Mutating a nanobody against a large polyvalent protein associated domain

The target was Large polyvalent protein associated domain-containing protein, or possibly one domain of it.

Target sequence: MSNKKLRIVHYPQIGAKPFEVEAGNLQEARLLYNTLADYDLFHYENRIKPDYANTTVVEEWSEEDKEWVGWSDDKTGIDDINEYFEFIKEEER

Starting nanobody, numbered sequentially along the chain: QVQLVESGGGLVQAGGSLRLSCAASGFTGPILTMAWYRQAPGKEREWVAAIEVIRDHTKYADSVKGRFTISRDNAKNTVYLQMNSLKPEDTAVYYCYVRSNGKYWGQGTQVTVSA

Computed backbone of the complex, before any changes:
Amino acid sequence: MSNKKLRIVHYPQIGAKPFEVEAGNLQEARLLYNTLADYDLFHYENRIKPDYANTTVVEEWSEEDKEWVGWSDDKTGIDDINEYFEFIKEEER
Amino acid sequence: QVQLVESGGGLVQAGGSLRLSCAASGFTGPILTMAWYRQAPGKEREWVAAIEVIRDHTKYADSVKGRFTISRDNAKNTVYLQMNSLKPEDTAVYYCYVRSNGKYWGQGTQVTVSA
């Protein structure tokens, strides 16, 4: 099994310092990703802030590059964590 | 309106090269991923290569590593797939994929590699 380090990075505005939180596995990463995305949507829908500059991404540590990079599944290329969990759910049937 | 316009497909002999292009336009949010998938007759669509835009990080399926190179033009939201040392097994319809605020697919371009 891959034990790659994972984190969620939330960019509240272009050029702002991102909010980063580590995840212990893909299930935790999905929960954190969705929570932060829902919170962004809440702010937008309630006119607390515009949503245009906000982005939330799942990252993994690349030993090759010695840096954090955008997460994607190495076999399927899926880079959307919710899509990935739907994919593996379909495979188990 | 989002548009993905693919080009560069065709017929080539084994060992030859092709370069695919996909021009992306009409996006209202940031582009996060640009990728190529392919589908051979009677097979499921499979991922070929991707570039993660924020970090400019590339990944490749094992079957194409060392032969294919994905790249993009930072100024034009255009993604390329340079395909070298082509094999008959690479014959497929190649699809451009872009992820932004949604997921978008091109119409596909046929690549045929003859023995």

All structures and outcomes here were computed rather than measured, with each effect judged by comparing the scores of predicted interfaces.

Round 1 combined p.Glu52Phe and p.Lys59Arg in the nanobody's CDR2, and the pair was computed to be unfavorable. In the starting design, Glu52 rested against target Gly70, while Lys59 formed salt bridges with target Glu60 and Asp74 and hydrogen-bonded to Ser72. The variant could not be placed reliably on the target. Both new side chains are bulkier, so crowding was a possible cause, but neither mutation could be singled out.

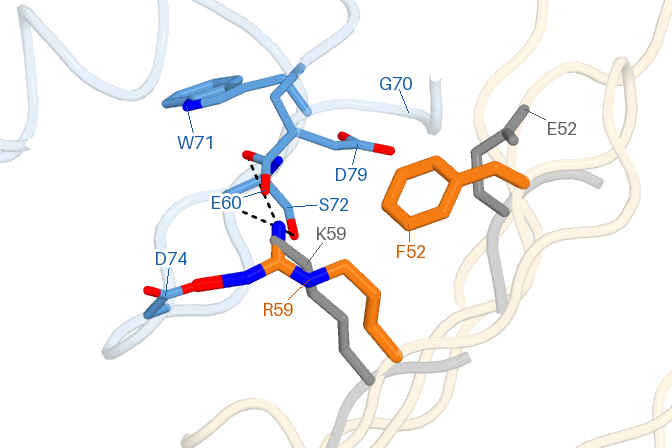
The p.Glu52Phe and p.Lys59Arg mutations near target Glu60, Gly70, Ser72 and Asp74, with old side chains in gray, new ones in orange and target residues in blue. Throughout, dashed lines are the polar contacts of just the one model drawn; the text counts only contacts that most of the models share.

Round 2 made p.Leu32Val and p.Thr33Ser in CDR1 and p.Arg99Glu in CDR3, and was inferior to the starting design by the score. Leu32 had only grazed target Thr55, but Thr33 had hydrogen-bonded to target Asp79, and Arg99 had formed a salt bridge with that same aspartate. No convincing complex emerged. Putting a negative charge beside an acidic loop was the obvious suspect, though it was not tested alone.

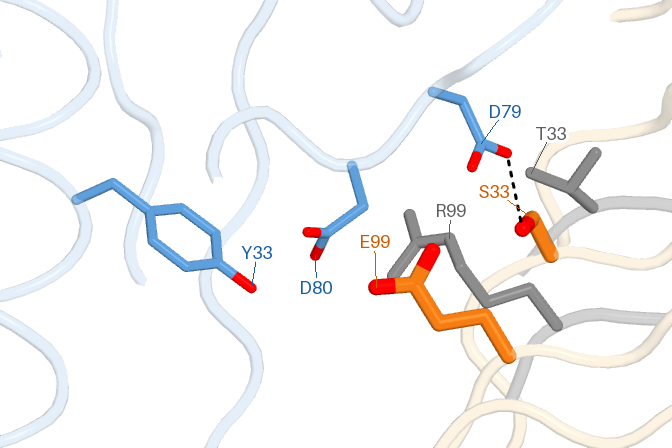
The p.Thr33Ser and p.Arg99Glu mutations near target Tyr33, Asp79 and Asp80.

In round 3, p.Arg99Trp on its own was predicted to weaken binding. Again the binder's position was uncertain. Tryptophan offers plenty of surface but no charge to pair with target Asp79, which suggested that the arginine's salt bridge helped anchor the complex.

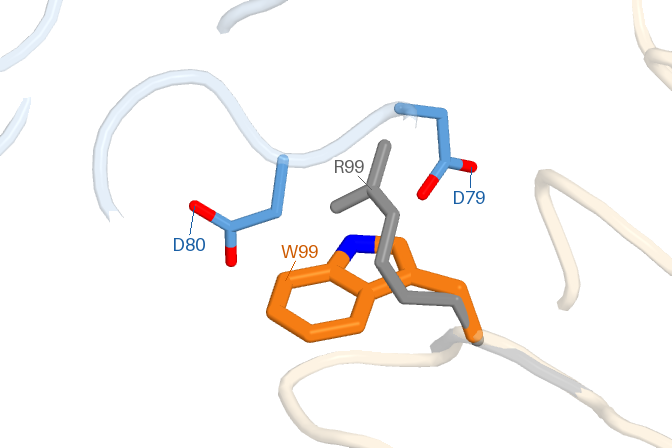
The p.Arg99Trp variant laid onto the earlier design's pose, beside target Asp79 and Asp80.

Round 4 brought together p.Leu32Ile, p.Arg55Phe and p.Arg99Phe, a set computed to be unfavorable. Arg55, in CDR2, had formed a salt bridge with target Glu59, hydrogen-bonded to the backbone of Trp68 and lain against Val69. Phenylalanine could not replace the polar interactions of either arginine, which may be why no dependable pose was found. The starting design remained the current lead.

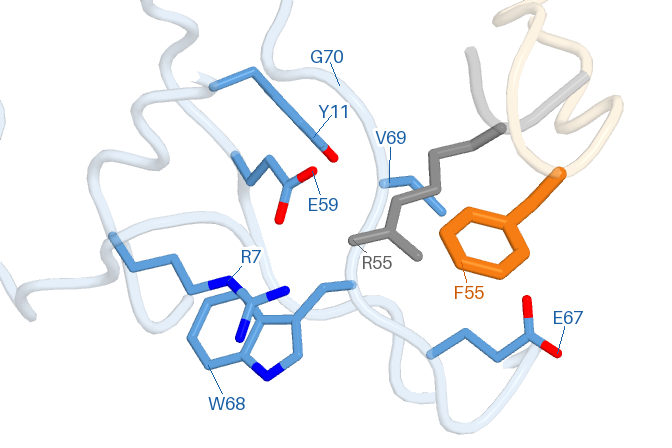
The p.Arg55Phe mutation near target Arg7, Glu59, Trp68 and Val69.

Round 5 tried p.Glu52Leu, which was predicted to strengthen binding and became the current lead. Leucine kept the contact with target Gly70 and also reached Ser72. Elsewhere, binder Leu32 settled against target Val57, Arg55 against Glu67, and Arg99 gained a hydrogen bond to the backbone of Asp79. The glutamate had carried a charge into the interface without a polar partner, and relieving that cost plausibly let the binder seat better.

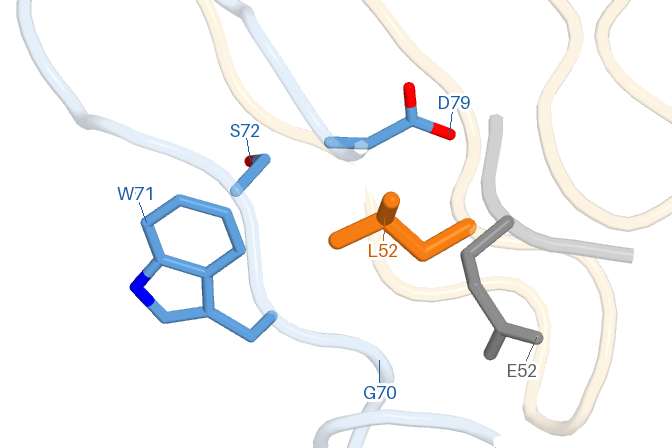
The p.Glu52Leu mutation beside target Gly70, Trp71 and Ser72.

Round 6 added p.Thr33Asn, p.Leu52Asp and p.Arg55Lys. The trio was superior by the score, and all three were carried forward. Asn33 preserved the hydrogen bond to target Asp79, and Asp52 traded the leucine's packing for a hydrogen bond to the backbone of target Gly70. An acid was therefore acceptable here, perhaps because this shorter one found a partner. Lys55 kept a salt bridge to target Glu67 and moved away from the like-charged Arg7, but gave up Glu59 and Trp68. Binder Trp47 and Tyr97 also gained packing on target Asp74 and Asp79, respectively. The credit could not be divided among the mutations.

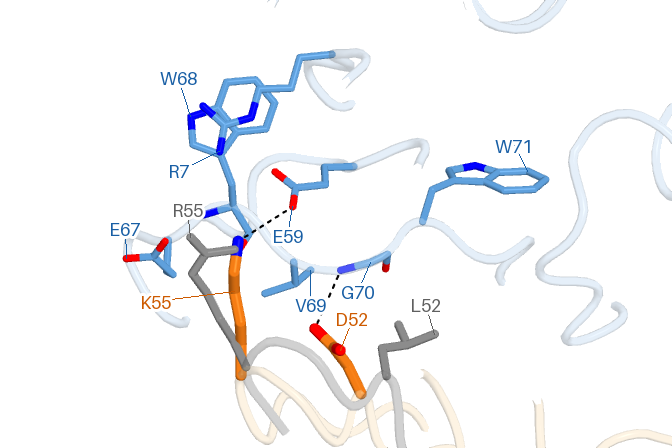
The p.Leu52Asp and p.Arg55Lys mutations near target Glu59, Glu67, Val69 and Gly70.

In round 7, p.Pro30Arg in CDR1 and the reversion p.Lys55Arg were together computed to be favorable, giving a new current lead. Pro30 had made no lasting contact, and Arg30 only brushed target Tyr11. Arg55 recovered the salt bridge to target Glu59 and the hydrogen bond to the Trp68 backbone while holding on to Glu67, despite being near Arg7 again. The contacts pointed toward position 55 as the source of the gain, without proving it.

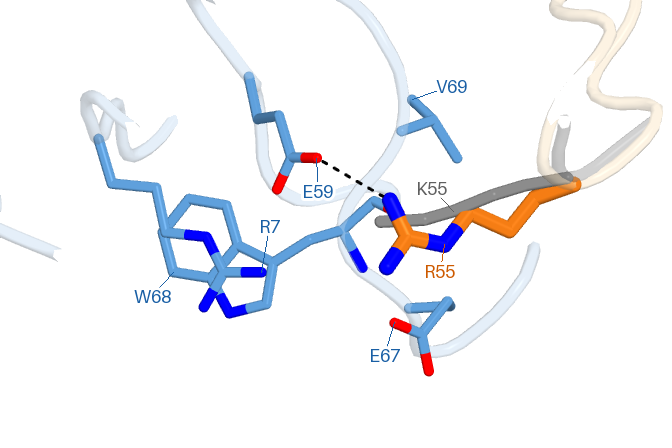
The p.Lys55Arg mutation among target Arg7, Glu59, Glu67, Trp68 and Val69.

Round 8 tested p.Tyr97Ser at the base of CDR3, and binding was predicted to weaken sharply. The tyrosine had both packed against target Asp79 and hydrogen-bonded to it. Serine also has a hydroxyl, but was apparently too short to reach the target. Binder Lys103 lost its packing and salt bridge with target Asp80 as well, so the damage seemed to spread along the acidic loop.

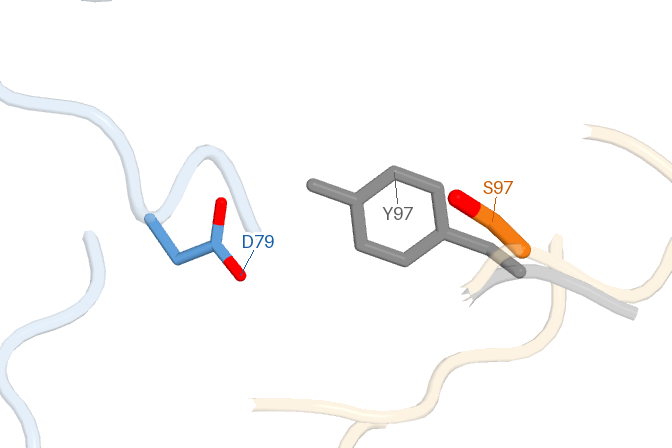
The p.Tyr97Ser mutation beside target Asp79.

Round 9 paired p.Arg30Leu with p.Arg55Pro and was far inferior to the current lead by the score. Leu30 made no consistent contact, though the arginine there had made little. Pro55 still touched target Glu67 and Val69, but the salt bridges and the hydrogen bond to Trp68 were gone. That loss was the likelier cause, and proline may also have constrained CDR2.

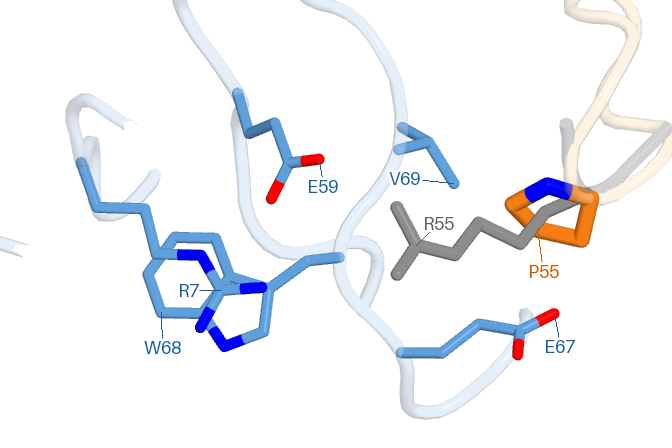
The p.Arg55Pro mutation near target Glu59, Glu67, Trp68 and Val69.

Round 10 combined p.Arg55Gly, p.Lys59Leu and p.Arg99Val, and was computed to be strongly unfavorable. The original residues had formed salt bridges across the target's acidic face: Arg55 with Glu59 and Glu67, Lys59 with Glu60 and Asp74, and Arg99 with Asp79 and Asp80. With all those positive charges removed, the prediction could not settle on a binding mode, consistent with an interface that relied on charge pairing.

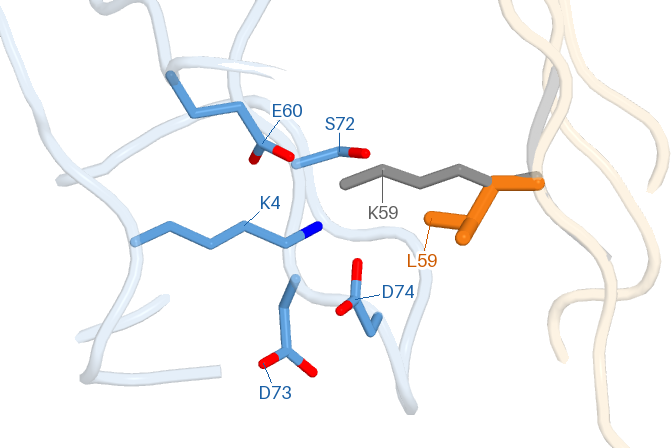
The p.Lys59Leu mutation, with the variant laid onto the earlier design's pose, near target Glu60, Ser72 and Asp74.

Round 11 made p.Arg30Trp, which was predicted to strengthen binding and was kept in the current lead. Where arginine had only skimmed target Tyr11, the indole packed against Tyr11, Ile14 and Thr55 and hydrogen-bonded to the backbone of Ala53. Binder Ile54 also came to rest on Tyr11. Some packing was lost elsewhere, including that of binder Arg55 on target Glu67. A broad ring with a hydrogen-bond donor seemed well matched to this less charged patch, which leucine had not engaged.

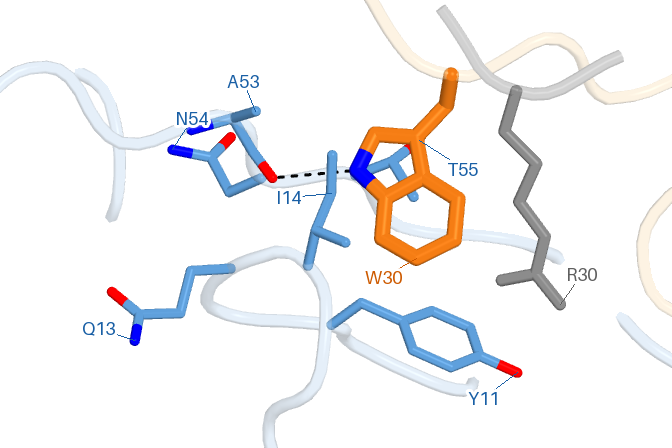
The p.Arg30Trp mutation among target Tyr11, Ile14, Ala53 and Thr55.

In round 12, p.Asp52Ser with p.Arg55Lys proved inferior by the score. Ser52 retained the hydrogen bond to target Gly70 but not the packing, and Lys55 lay against target Glu67 without the arginine's salt bridge to Glu59. Binder Trp30 also lost its bond to target Ala53, and Ile54 left Tyr11. Lysine had been part of a favorable set in round 6, so its effect may have depended on the accompanying changes.

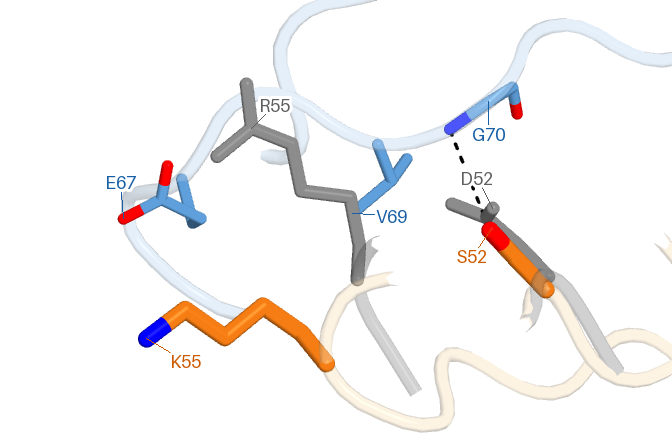
The p.Asp52Ser and p.Arg55Lys mutations near target Glu67, Val69 and Gly70, with the old binder laid onto the new pose.

Round 13 introduced p.Ile54Met in CDR2 with p.Arg99Ser and p.Lys103His in CDR3, and the combination was predicted to weaken binding. Met54 packed on target Tyr11 as isoleucine had. Ser99 hardly reached target Asp79, whereas arginine had bridged Asp79 and Asp80 and hydrogen-bonded to the target's Tyr33. His103 made hydrogen bonds to target Asp80 and Glu83 in place of the lysine's salt bridges. The loss of positive charge in CDR3 was the most plausible explanation.

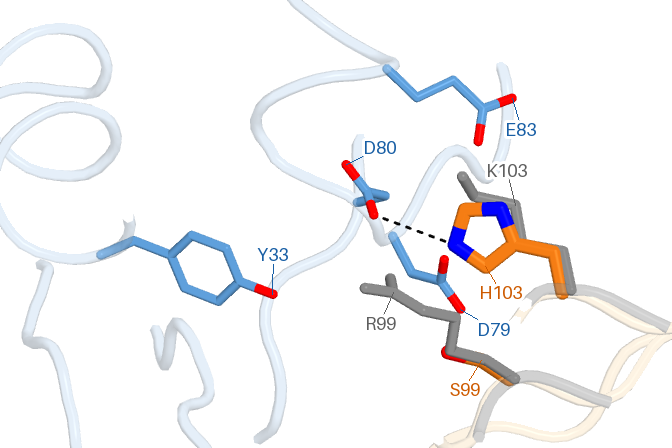
The p.Arg99Ser and p.Lys103His mutations near target Tyr33, Asp79, Asp80 and Glu83.

Round 14 tested p.Arg55Leu alone, and it was computed to be highly unfavorable. Leucine kept the contact with target Val69, but merely packed against Glu59 where arginine had formed a salt bridge. Pairing with that carboxylate was apparently worth much more than escaping the repulsion from target Arg7.

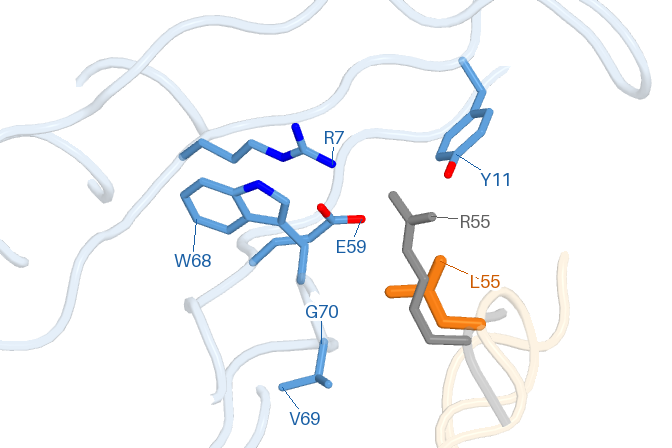
The p.Arg55Leu mutation near target Arg7, Glu59 and Val69.

In round 15, p.Tyr97Pro was far inferior by the score. The tyrosine had supplied packing and a hydrogen bond to target Asp79, and without it no trustworthy complex was obtained. Proline, like serine, lacks the necessary reach, and it could also have disturbed the strand leading into CDR3.

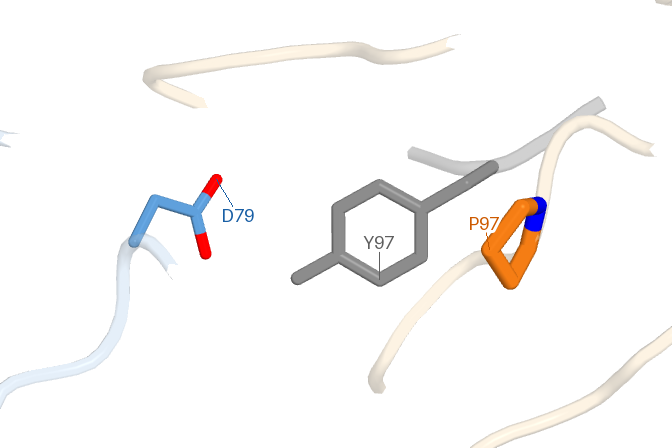
The p.Tyr97Pro mutation beside target Asp79.

Round 16 made p.His57Val in CDR2, which was predicted to weaken binding greatly. Histidine had hydrogen-bonded to target Asp65 and rested on Val69. Valine touched both but could offer the carboxylate no hydrogen bond. Nearby, binder Arg55 lost its packing on target Val69 and gained a salt bridge to Glu67, which did not appear to compensate.

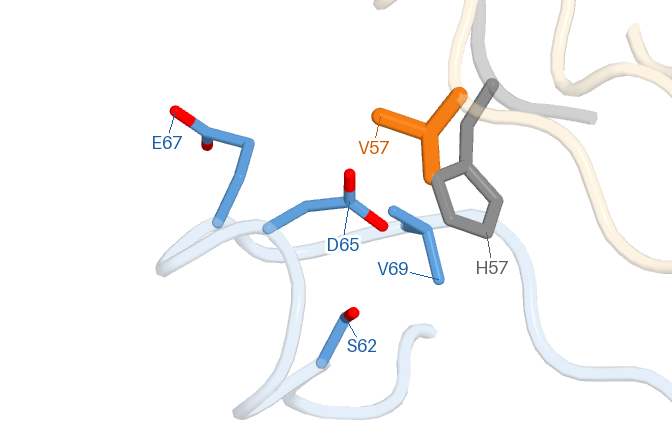
The p.His57Val mutation near target Asp65, Glu67 and Val69.

Round 17 tried p.Arg55Ile and was computed to be unfavorable. Isoleucine packed on target Asp65, Glu67 and Val69, but the salt bridge to Glu59 was again lost. Binder Trp30 also let go of target Ile14 and Ala53, and Ile54 of Tyr11. The contacts did not clearly explain why the penalty was smaller than with leucine.

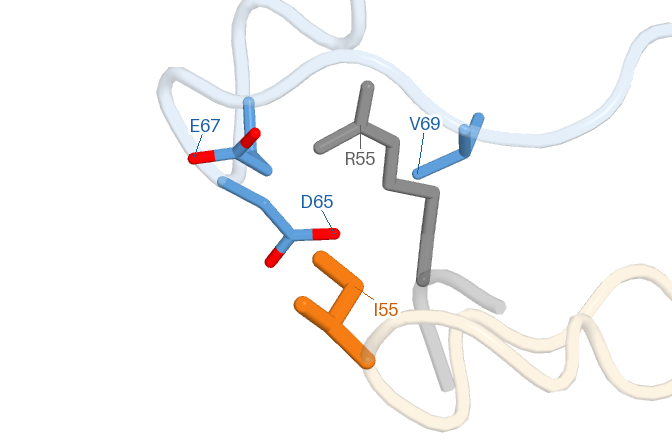
The p.Arg55Ile mutation near target Asp65, Glu67 and Val69, with the old binder laid onto the new pose.

In round 18, p.Asp52Gln was computed to be roughly neutral, and the current lead kept its aspartate. Glutamine preserved the packing and backbone hydrogen bond with target Gly70 and added a hydrogen bond to Ser72. Binder Trp30 and Ile54 gained packing on target Asn54 and Val57, respectively, but Asn33 lost its hydrogen bond to target Asp79 and Tyr97 lost contact with it. These changes may have canceled, and the negative charge at position 52 seemed dispensable.

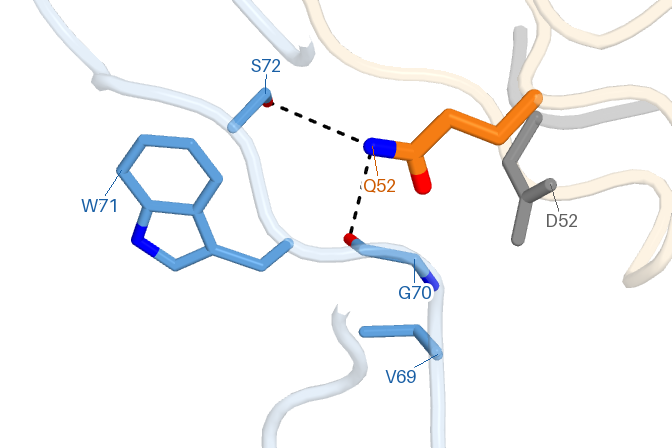
The p.Asp52Gln mutation beside target Val69, Gly70 and Ser72.

The best design overall was the one from round 11, which differed from the start by p.Pro30Trp, p.Thr33Asn and p.Glu52Asp. It was far superior to the starting nanobody by the score, and its interface was predicted with confidence.

Final sequence: QVQLVESGGGLVQAGGSLRLSCAASGFTGWILNMAWYRQAPGKEREWVAAIDVIRDHTKYADSVKGRFTISRDNAKNTVYLQMNSLKPEDTAVYYCYVRSNGKYWGQGTQVTVSA

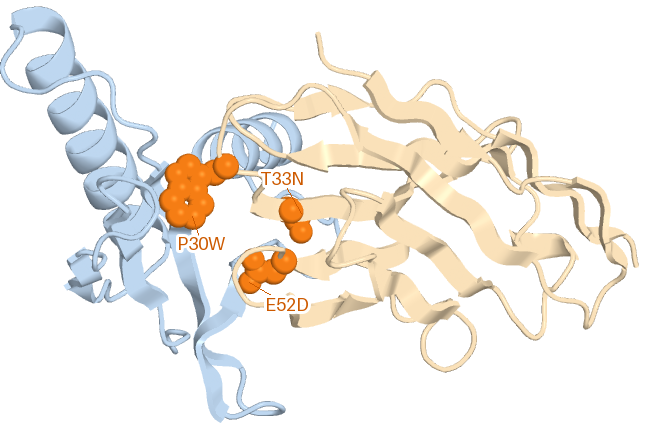
The whole final complex, with the target in pale blue, the binder in pale orange and the side chains that differ from the start as orange spheres.

Overall, the predictions favored a binder that met this acidic surface with long, positively charged side chains: Arg55 for target Glu59, Lys59 for Glu60 and Asp74, Arg99 for Asp79 and Asp80, and Lys103 for Asp80 and Glu83. The evidence was firmest for the arginines, since the lysines were changed only in combination. They also favored hydrogen-bonding side chains that could reach the remaining acids, notably His57 for target Asp65 and Tyr97, alongside Asn33, for Asp79. Framework Tyr37 and Trp47, never varied, lay against the target loop around Gly77.

The place for added aromatic bulk was position 30, where tryptophan covered target Tyr11, Ile14 and Thr55. Position 52 was more tolerant, with aspartate or glutamine able to bond to the target's Gly70 backbone and leucine preferred over the original glutamate. The changes to avoid, by these predictions, were removing the positive charge at 55 or 99, shortening Tyr97, and replacing His57 with a side chain that could only pack against the target's carboxylate.